# Minibinder variants against a putative pre-16S rRNA nuclease

The target is a putative pre-16S rRNA nuclease from the Terrabacteria group.

Target sequence: MKKIIALDLGTKTLGIAITDALHIAAHGYENYLFEEGNYKKARQHILDILDKEDIDEIALGLPLHMSGQPSKRSESTLRFRDDLLSERPNLKIVMVDERMTSLIANKRLLEADLSRNKRKAVIDKMSAVVILESYLEMRNNPWLNKTKKS

Starting binder sequence: HHHGGELSEEDRRRIEFLLRIIRILRAMIRALFAQLIKVYRRMPEVEKQGGDKELLRRLEAIAEAIQRAIAYLESLIYAKVAEIQRILQ

Computed backbone of the complex, before any changes:
């Protein structure tokens, strides 16, 4: 099977996680830094990874307010999705609601107080792993049944 | 790929065992990540309370130790996934 990546998009950082080809586990791939607001550069970096790793499926974290209302970050993330789909119409992008884990909620509280890009990079990469694990659980990964049927 | 349409019962039991280990390791990593977040949240509080440099140094060391533990647990998961891949080969 093709690997899957997950993205946690910030204003300066892009946390990236990747699966194995059996979709059993997720691990950190990279934390990509870019100039604030330069989503074109972040997007090009993702397109390069998709080509390098032969990937056609992305889990993209959606940072809604805890109330469920749109935020500036959730709106930027949806535009990023739309721009990726414009470049790659056959790409599968699934939005993952970040409210589903207490770890991501605590990350949002931390972001207001972070003073170092290094700390934020670690947190964003690990957040992408949590997003991908959540996506794999939602995807109903009964790969043992798939191998019996193949 | 030499496995036909089905796994042996022994191979299936081994894979199920490895998946249980992976699930435990993932839970441990999530717990460590929660601790890392707590450590990072404490640093601004210490800075506001006078910036005790020795306490901040210790918190940074703890955060680094947590990151090393996470990396080690990730390497164990990767090894278990590779073993599953070999069984299915």
């Amino acid at each position: 099977m093709k690997k899957i990546i997950a993205l946690d998009l910030g204003t300066k950082t892009l946390g990236i996680a990747i699966t194995d080809a059996l979709h059993i586990a997720a691990h950190g791939y990279e934390n990509y830094l870019f100039e604030e607001g330069n989503y074109k550069k972040a997007r090009q970096h993702i397109l390069d990874i998709l080509d390098k790793e032969d990937i056609d499926e992305i889990a993209l974290g959606l940072p809604l307010h805890m109330s469920g209302q749109p935020s500036k970050r959730s709106e930027s993330t949806l535009r990023f999705r739309d721009d990726l789909l414009s470049e790659r119409p056959n790409l599968k992008i699934v939005m993952v609601d970040e409210r589903m884990t207490s770890l991501i909620a605590n990350k949002r509280l931390l972001e207001a107080d972070l003073s170092r890009n290094k700390r934020k990079a670690v947190i964003d990469k690990m957040s992408a792993v949590v997003i991908l694990e959540s996506y794999l659980e939602m995807r109903n990964n009964p790969w043992l049944n798939k191998t019996k049927k193949s | 790929h030499h496995h036909g349409g089905e796994l042996s019962e022994e191979d299936r039991r081994r894979i199920e065992f490895l998946l249980r280990i992976i699930r435990i390791l993932r839970a441990m990593i999530r717990a460590l990540f929660a601790q890392l977040i707590k450590v990072y949240r404490r640093m601004p509080e210490v800075e506001k309370q006078g910036g005790d440099k020795e306490l901040l140094r210790r918190l940074e060391a703890i955060a680094e130790a947590i990151q090393r533990a996470i990396a080690y647990l990730e390497s164990l998961i990767y090894a278990k996934v590779a073993e599953i891949q070999r069984i299915l080969q």

All structures and changes in binding described here come from a structure prediction model, not from measurements.

## Aromatic side chains on binder helix 1

What does Y40W do to the starting binder?

Result: Predicted binding is unchanged. The binder's Y40 rests against target residues L110, R119 and I123. Tryptophan keeps these partners and also reaches V122, while the binder's F33 loses contact with the target's V130. The larger ring seems to fit without a net benefit, so the starting binder remains the parent sequence, on which the next variant is built.

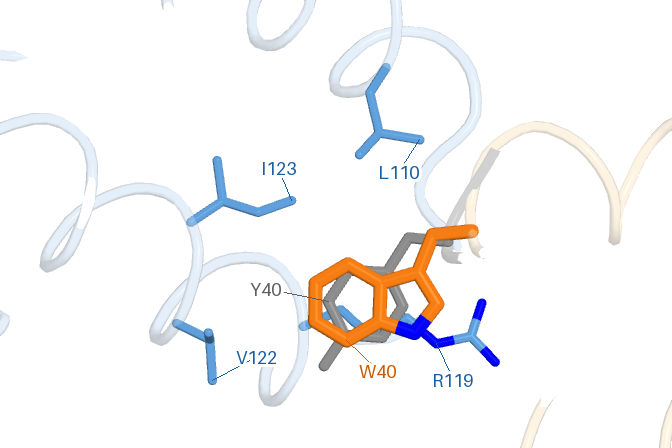
Y40W, with the old side chain in gray, the new one in orange and target residues L110, R119, V122 and I123 in blue. Dashes in these pictures mark polar contacts in a single prediction; the text goes by what most predictions agree on, which may be fewer bonds.

How does L19Y fare, earlier in the same helix?

Result: The mutation is predicted to be tolerated. Leucine lies against the target's W143 and L144, and tyrosine adds I24. Either side chain appears to cover this hydrophobic patch adequately, and the parent sequence keeps L19.

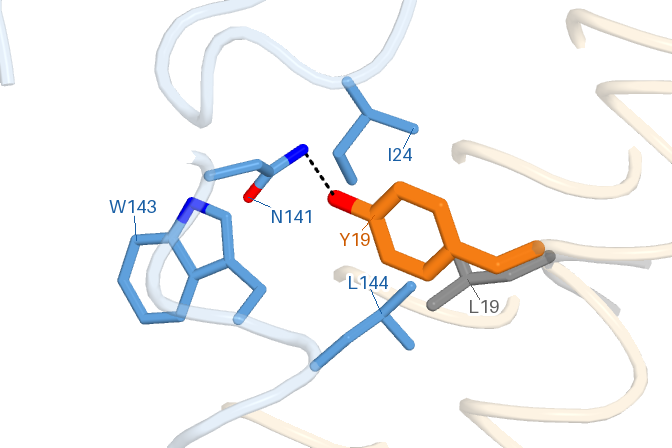
L19Y beside target residues I24, N141, W143 and L144.

## Around the target's M126 and E133

What happens when I70S puts a small polar residue on helix 2?

Result: This variant is more likely to bind, by the model. Isoleucine packs against the target's M126, which serine only grazes. Elsewhere, the binder's E74 gains contact with the target's H27 and a hydrogen bond to the backbone of G28. Removing bulk may let helix 2 settle against that target strand. I70S joins the parent sequence.

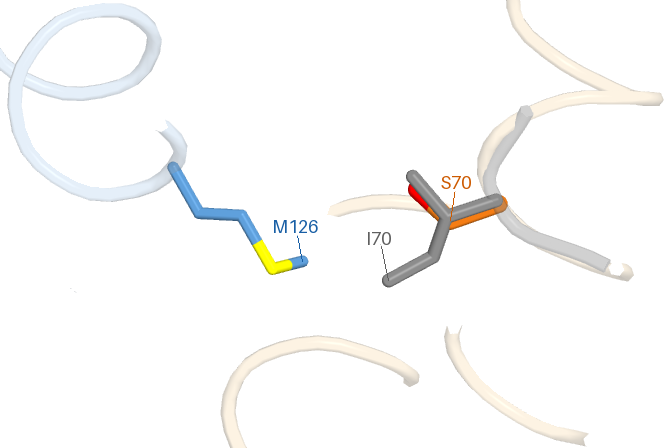
I70S next to the target's M126.

What is the effect of R26Q, which removes a positive charge from helix 1?

Result: Predicted binding is improved. Arginine forms salt bridges with the target's E133 and E137, whereas glutamine simply rests against E133. Meanwhile the binder's R23 gains a hydrogen bond to the backbone of the target's I24 and packs against L144. Those contacts may outweigh the lost salt bridges, which often contribute little when exposed to water. R26Q is carried forward.

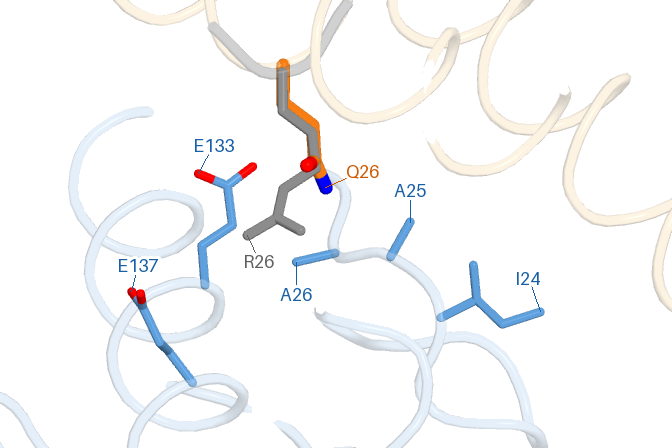
R26Q with target residues I24, A25, A26, E133 and E137.

## Along the target's helices

How does the binder respond to A34Y+R41Y, both on helix 1?

Result: The pair is predicted to be damaging. Y34 packs against the target's L103, which alanine hardly reaches. Y41 keeps arginine's contact with the target's L110, adds E111 and L114, and hydrogen bonds to the backbone of K107, L110 and E111. Binder residues I15 and L36 also gain contacts, although Y40 loses the target's L110. These mostly richer contacts do not explain the decline, and neither mutation can be blamed alone. Both are set aside.

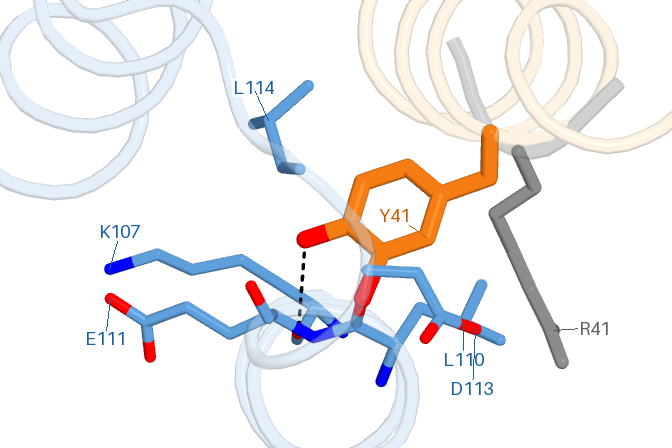
R41Y with target residues K107, L110, E111, D113 and L114.

What follows from changing two charged residues with R30Q+E60R?

Result: Predicted binding is reduced. On helix 1, Q30 still touches the target's L103, but a hydrogen bond replaces the salt bridge to E133. On helix 2, E60 pairs with the target's R119, while R60 carries the same charge as that partner and finds no stable contact. Lost charge pairing is a plausible cause, though the share of each mutation is unknown. R30 and E60 stay.

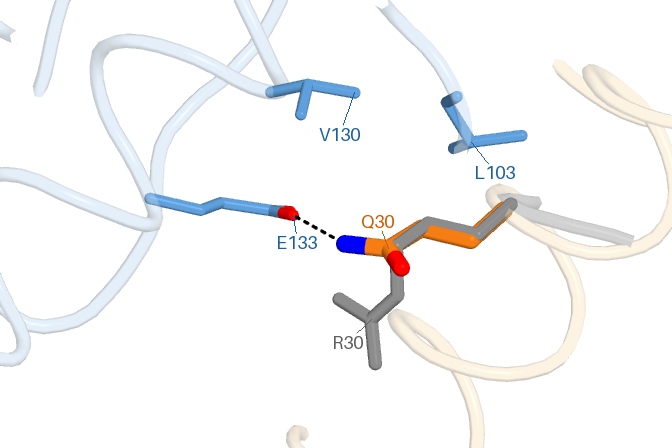
R30Q among target residues L103, V130 and E133.

What does F33M, an exchange of a ring for a flexible chain, do on helix 1?

Result: By the model, the variant is less likely to bind. Phenylalanine nestles among the target's L103, I123, M126, S127 and V130. Methionine keeps L103, M126 and V130 but loses the rest, suggesting that it fills this largely hydrophobic pocket less completely than a broad, flat ring. The parent sequence retains F33.

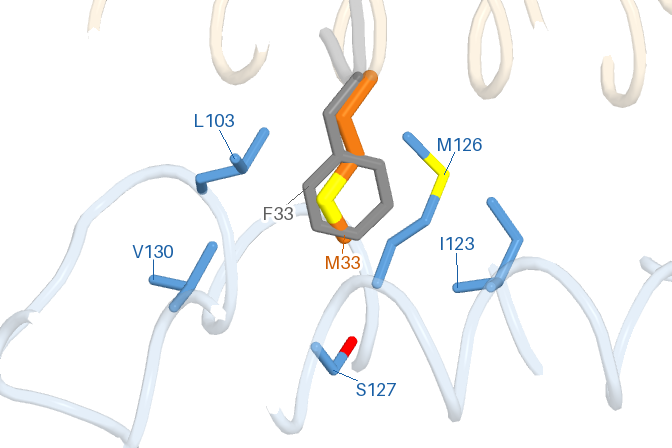
F33M among target residues L103, I123, M126, S127 and V130.

## Side chain size on both binder helices

How does I77V, on helix 2, affect the design?

Result: Predicted binding stays about the same. Both isoleucine and valine only brush the target's A25, so the missing methyl group probably has little to do in this pose. The binder's L36 gains contact with the target's M126, with no evident benefit. The mutation is not kept.

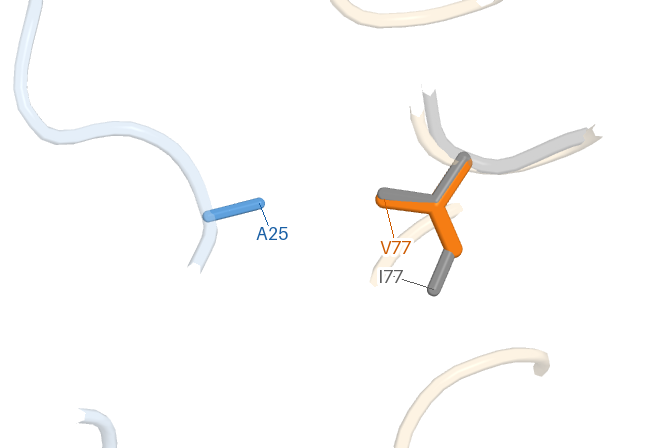
I77V near the target's A25.

What comes of removing a hydroxyl group with Y40F?

Result: The change is predicted to be tolerated. In the current parent sequence, Y40 contacts the target's L110, L114, R119 and I123, and phenylalanine holds all but L110. Together with Y40W, this suggests that the site accepts various aromatic rings and does not depend on the hydroxyl. Y40 remains.

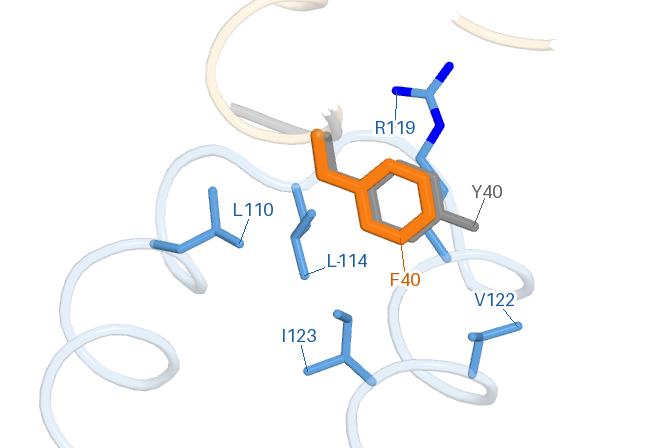
Y40F with target residues L110, L114, R119, V122 and I123.

How does a short, branched side chain fare in F33V?

Result: Predicted binding is reduced. Valine reaches the target's L103 and M126 but gives up I123, S127 and V130. The binder's E74 also loses its hold on the target's H27 and G28, while the binder's I15 gains contact with W143 on the target. As with methionine, an underfilled pocket is a likely reason, and the variant is dropped.

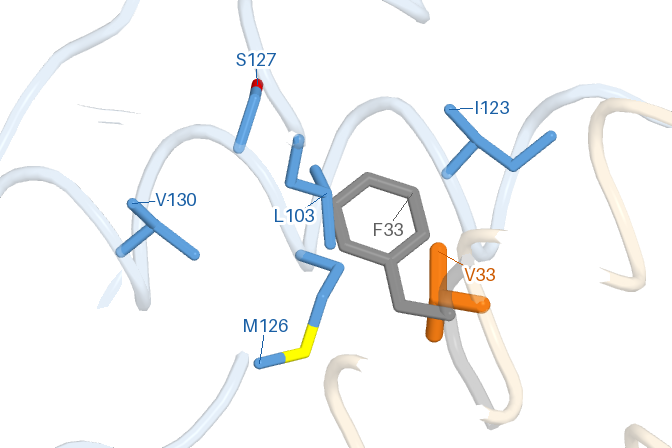
F33V with target residues L103, I123, M126, S127 and V130.

What does Q85A do near the end of helix 2?

Result: The variant is about as likely to bind as the parent sequence, by the model. Glutamine lies against L22 in a target loop, and alanine scarcely meets it. The binder's L19 and I22 both gain contact with the target's I24. The glutamine contact may be minor, or these gains may offset its loss. Q85 is left in place.

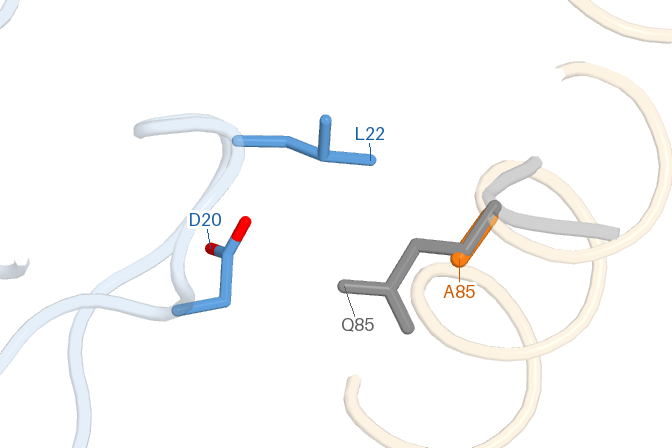
Q85A beside target residues D20 and L22.

## The target's K107 helix and the segment from D20 to G28

What happens with I37L+E74D, one mutation on each binder helix?

Result: The combination is predicted to be advantageous. Leucine keeps isoleucine's contacts with the target's K107 and L110 and trades L103 for I123. The shorter D74 hydrogen bonds to the target's H27, replacing glutamate's packing there and its bond to the G28 backbone. The binder's I77 now meets H27 too, while its L36 and Y40 lose the target's I123 and L110, respectively. A better fit at either site could account for the gain, since neither mutation is tried alone. Both enter the parent sequence.

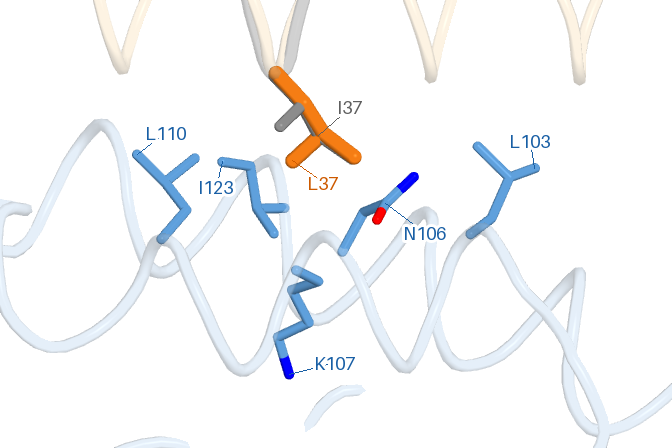
I37L with target residues L103, N106, K107, L110 and I123.

What is the outcome of placing a tryptophan on each helix with L37W+V81W?

Result: This variant is far less likely to bind, by the model. In the parent sequence, L37 sits against the target's K107, L110 and I123, and V81 against its D20 and I24. The variant cannot be placed reliably on the target, so its contacts are unknown. Crowding by one or both large rings is a reasonable guess. Neither mutation is retained.

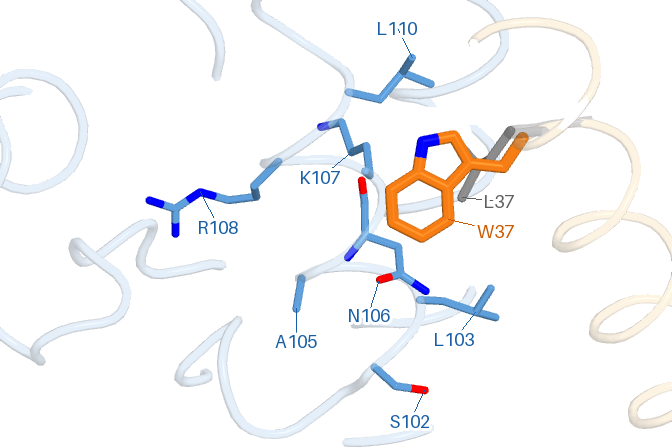
L37W, laid onto the parent sequence's pose, with target residues including L103, N106, K107 and L110.

How does the single mutation L37F compare?

Result: It is predicted to be damaging. Phenylalanine keeps the target's K107 and I123 and exchanges L110 for L103. One helical turn away, the binder's F33 loses the target's I123 and S127, and new contacts from binder residues I22, L36 and Y40 apparently do not compensate. A ring at position 37 may disturb the seating of F33. The parent sequence keeps L37.

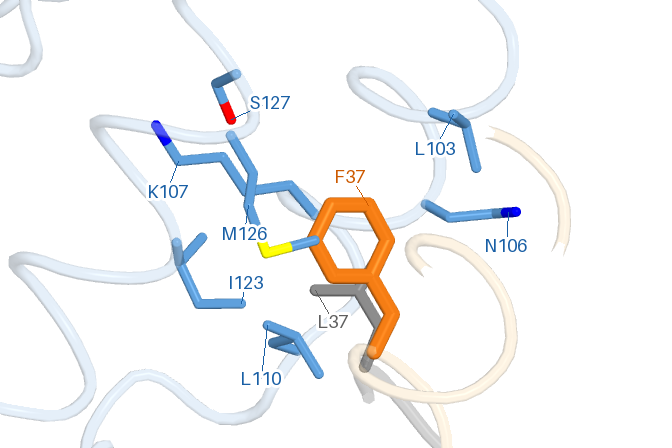
L37F among target residues L103, N106, K107, L110, I123, M126 and S127.

What does a change of branching do in I22L, on helix 1?

Result: Predicted binding is reduced. Isoleucine makes only glancing contact with the target's I24 and A25, and leucine with I24 alone. Such light contacts do not explain the outcome. I22 stays.

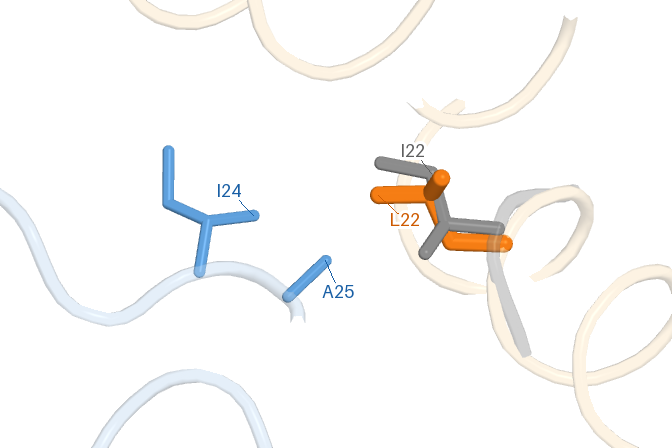
I22L near target residues I24 and A25.

## The pocket between the target's L103 and M126

How does the design fare with F33L?

Result: The model finds this variant less likely to bind. Leucine touches the target's L103 and M126 but lacks phenylalanine's contacts with I123, S127 and V130. Methionine, valine and leucine all lose I123 and S127, which suggests that this pocket needs the ring's size and shape as well as a hydrophobic side chain. F33 is retained.

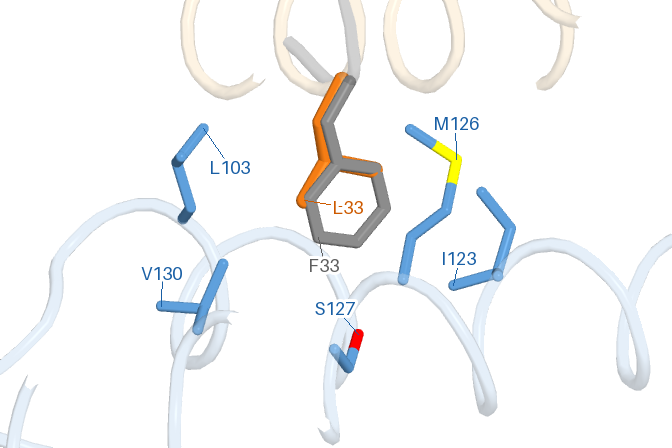
F33L with target residues L103, I123, M126, S127 and V130.

## The whole interface

The best design is the starting binder with R26Q+I37L+I70S+E74D. Its predicted binding is greatly improved over the start, and the model is confident in its interface.

Final sequence: HHHGGELSEEDRRRIEFLLRIIRILQAMIRALFAQLLKVYRRMPEVEKQGGDKELLRRLEAIAEAIQRASAYLDSLIYAKVAEIQRILQ

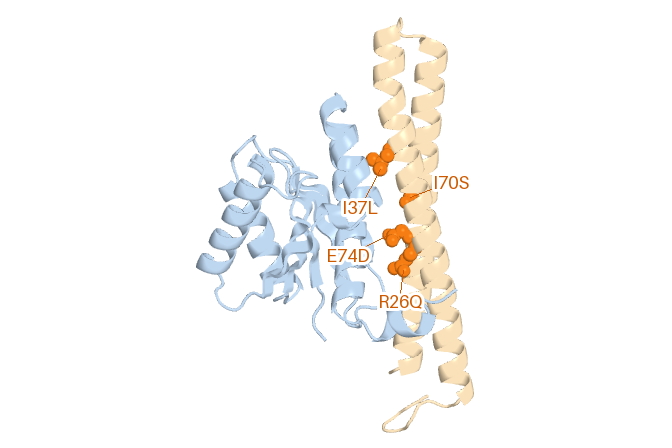
The final complex, with the target in pale blue, the binder in pale orange and side chains that differ from the start as orange spheres.

What does this target want from a binder?

The predictions favor a hydrophobic center on helix 1, with phenylalanine at position 33 spanning the target's L103, I123, M126, S127 and V130. Beside it, they favor a medium aliphatic side chain at 37, against the target's K107, L110 and I123. Position 40, facing the target's R119 and I123, accepts tyrosine, phenylalanine or tryptophan.

Around this center, the predictions favor keeping the binder's R30 and E60 opposite the target's E133 and R119, though these are only tested together. Neutral glutamine is preferred to arginine at 26. On helix 2, they favor a small serine over isoleucine at 70, and aspartate at 74 bonding to the target's H27, a change assessed only alongside I37L. Hydrophobic binder residues complete the modelled interface: I77 and Y78 meet the target's H27, V81 and I84 its I24, and L19 and L88 its W143.

The predictions disfavor smaller nonaromatic residues at 33, phenylalanine at 37 and leucine at 22, as well as A34Y+R41Y, R30Q+E60R and especially L37W+V81W. Added bulk and extra contacts do not by themselves improve predicted binding, so each side chain is best judged together with its effects on the rest of the interface.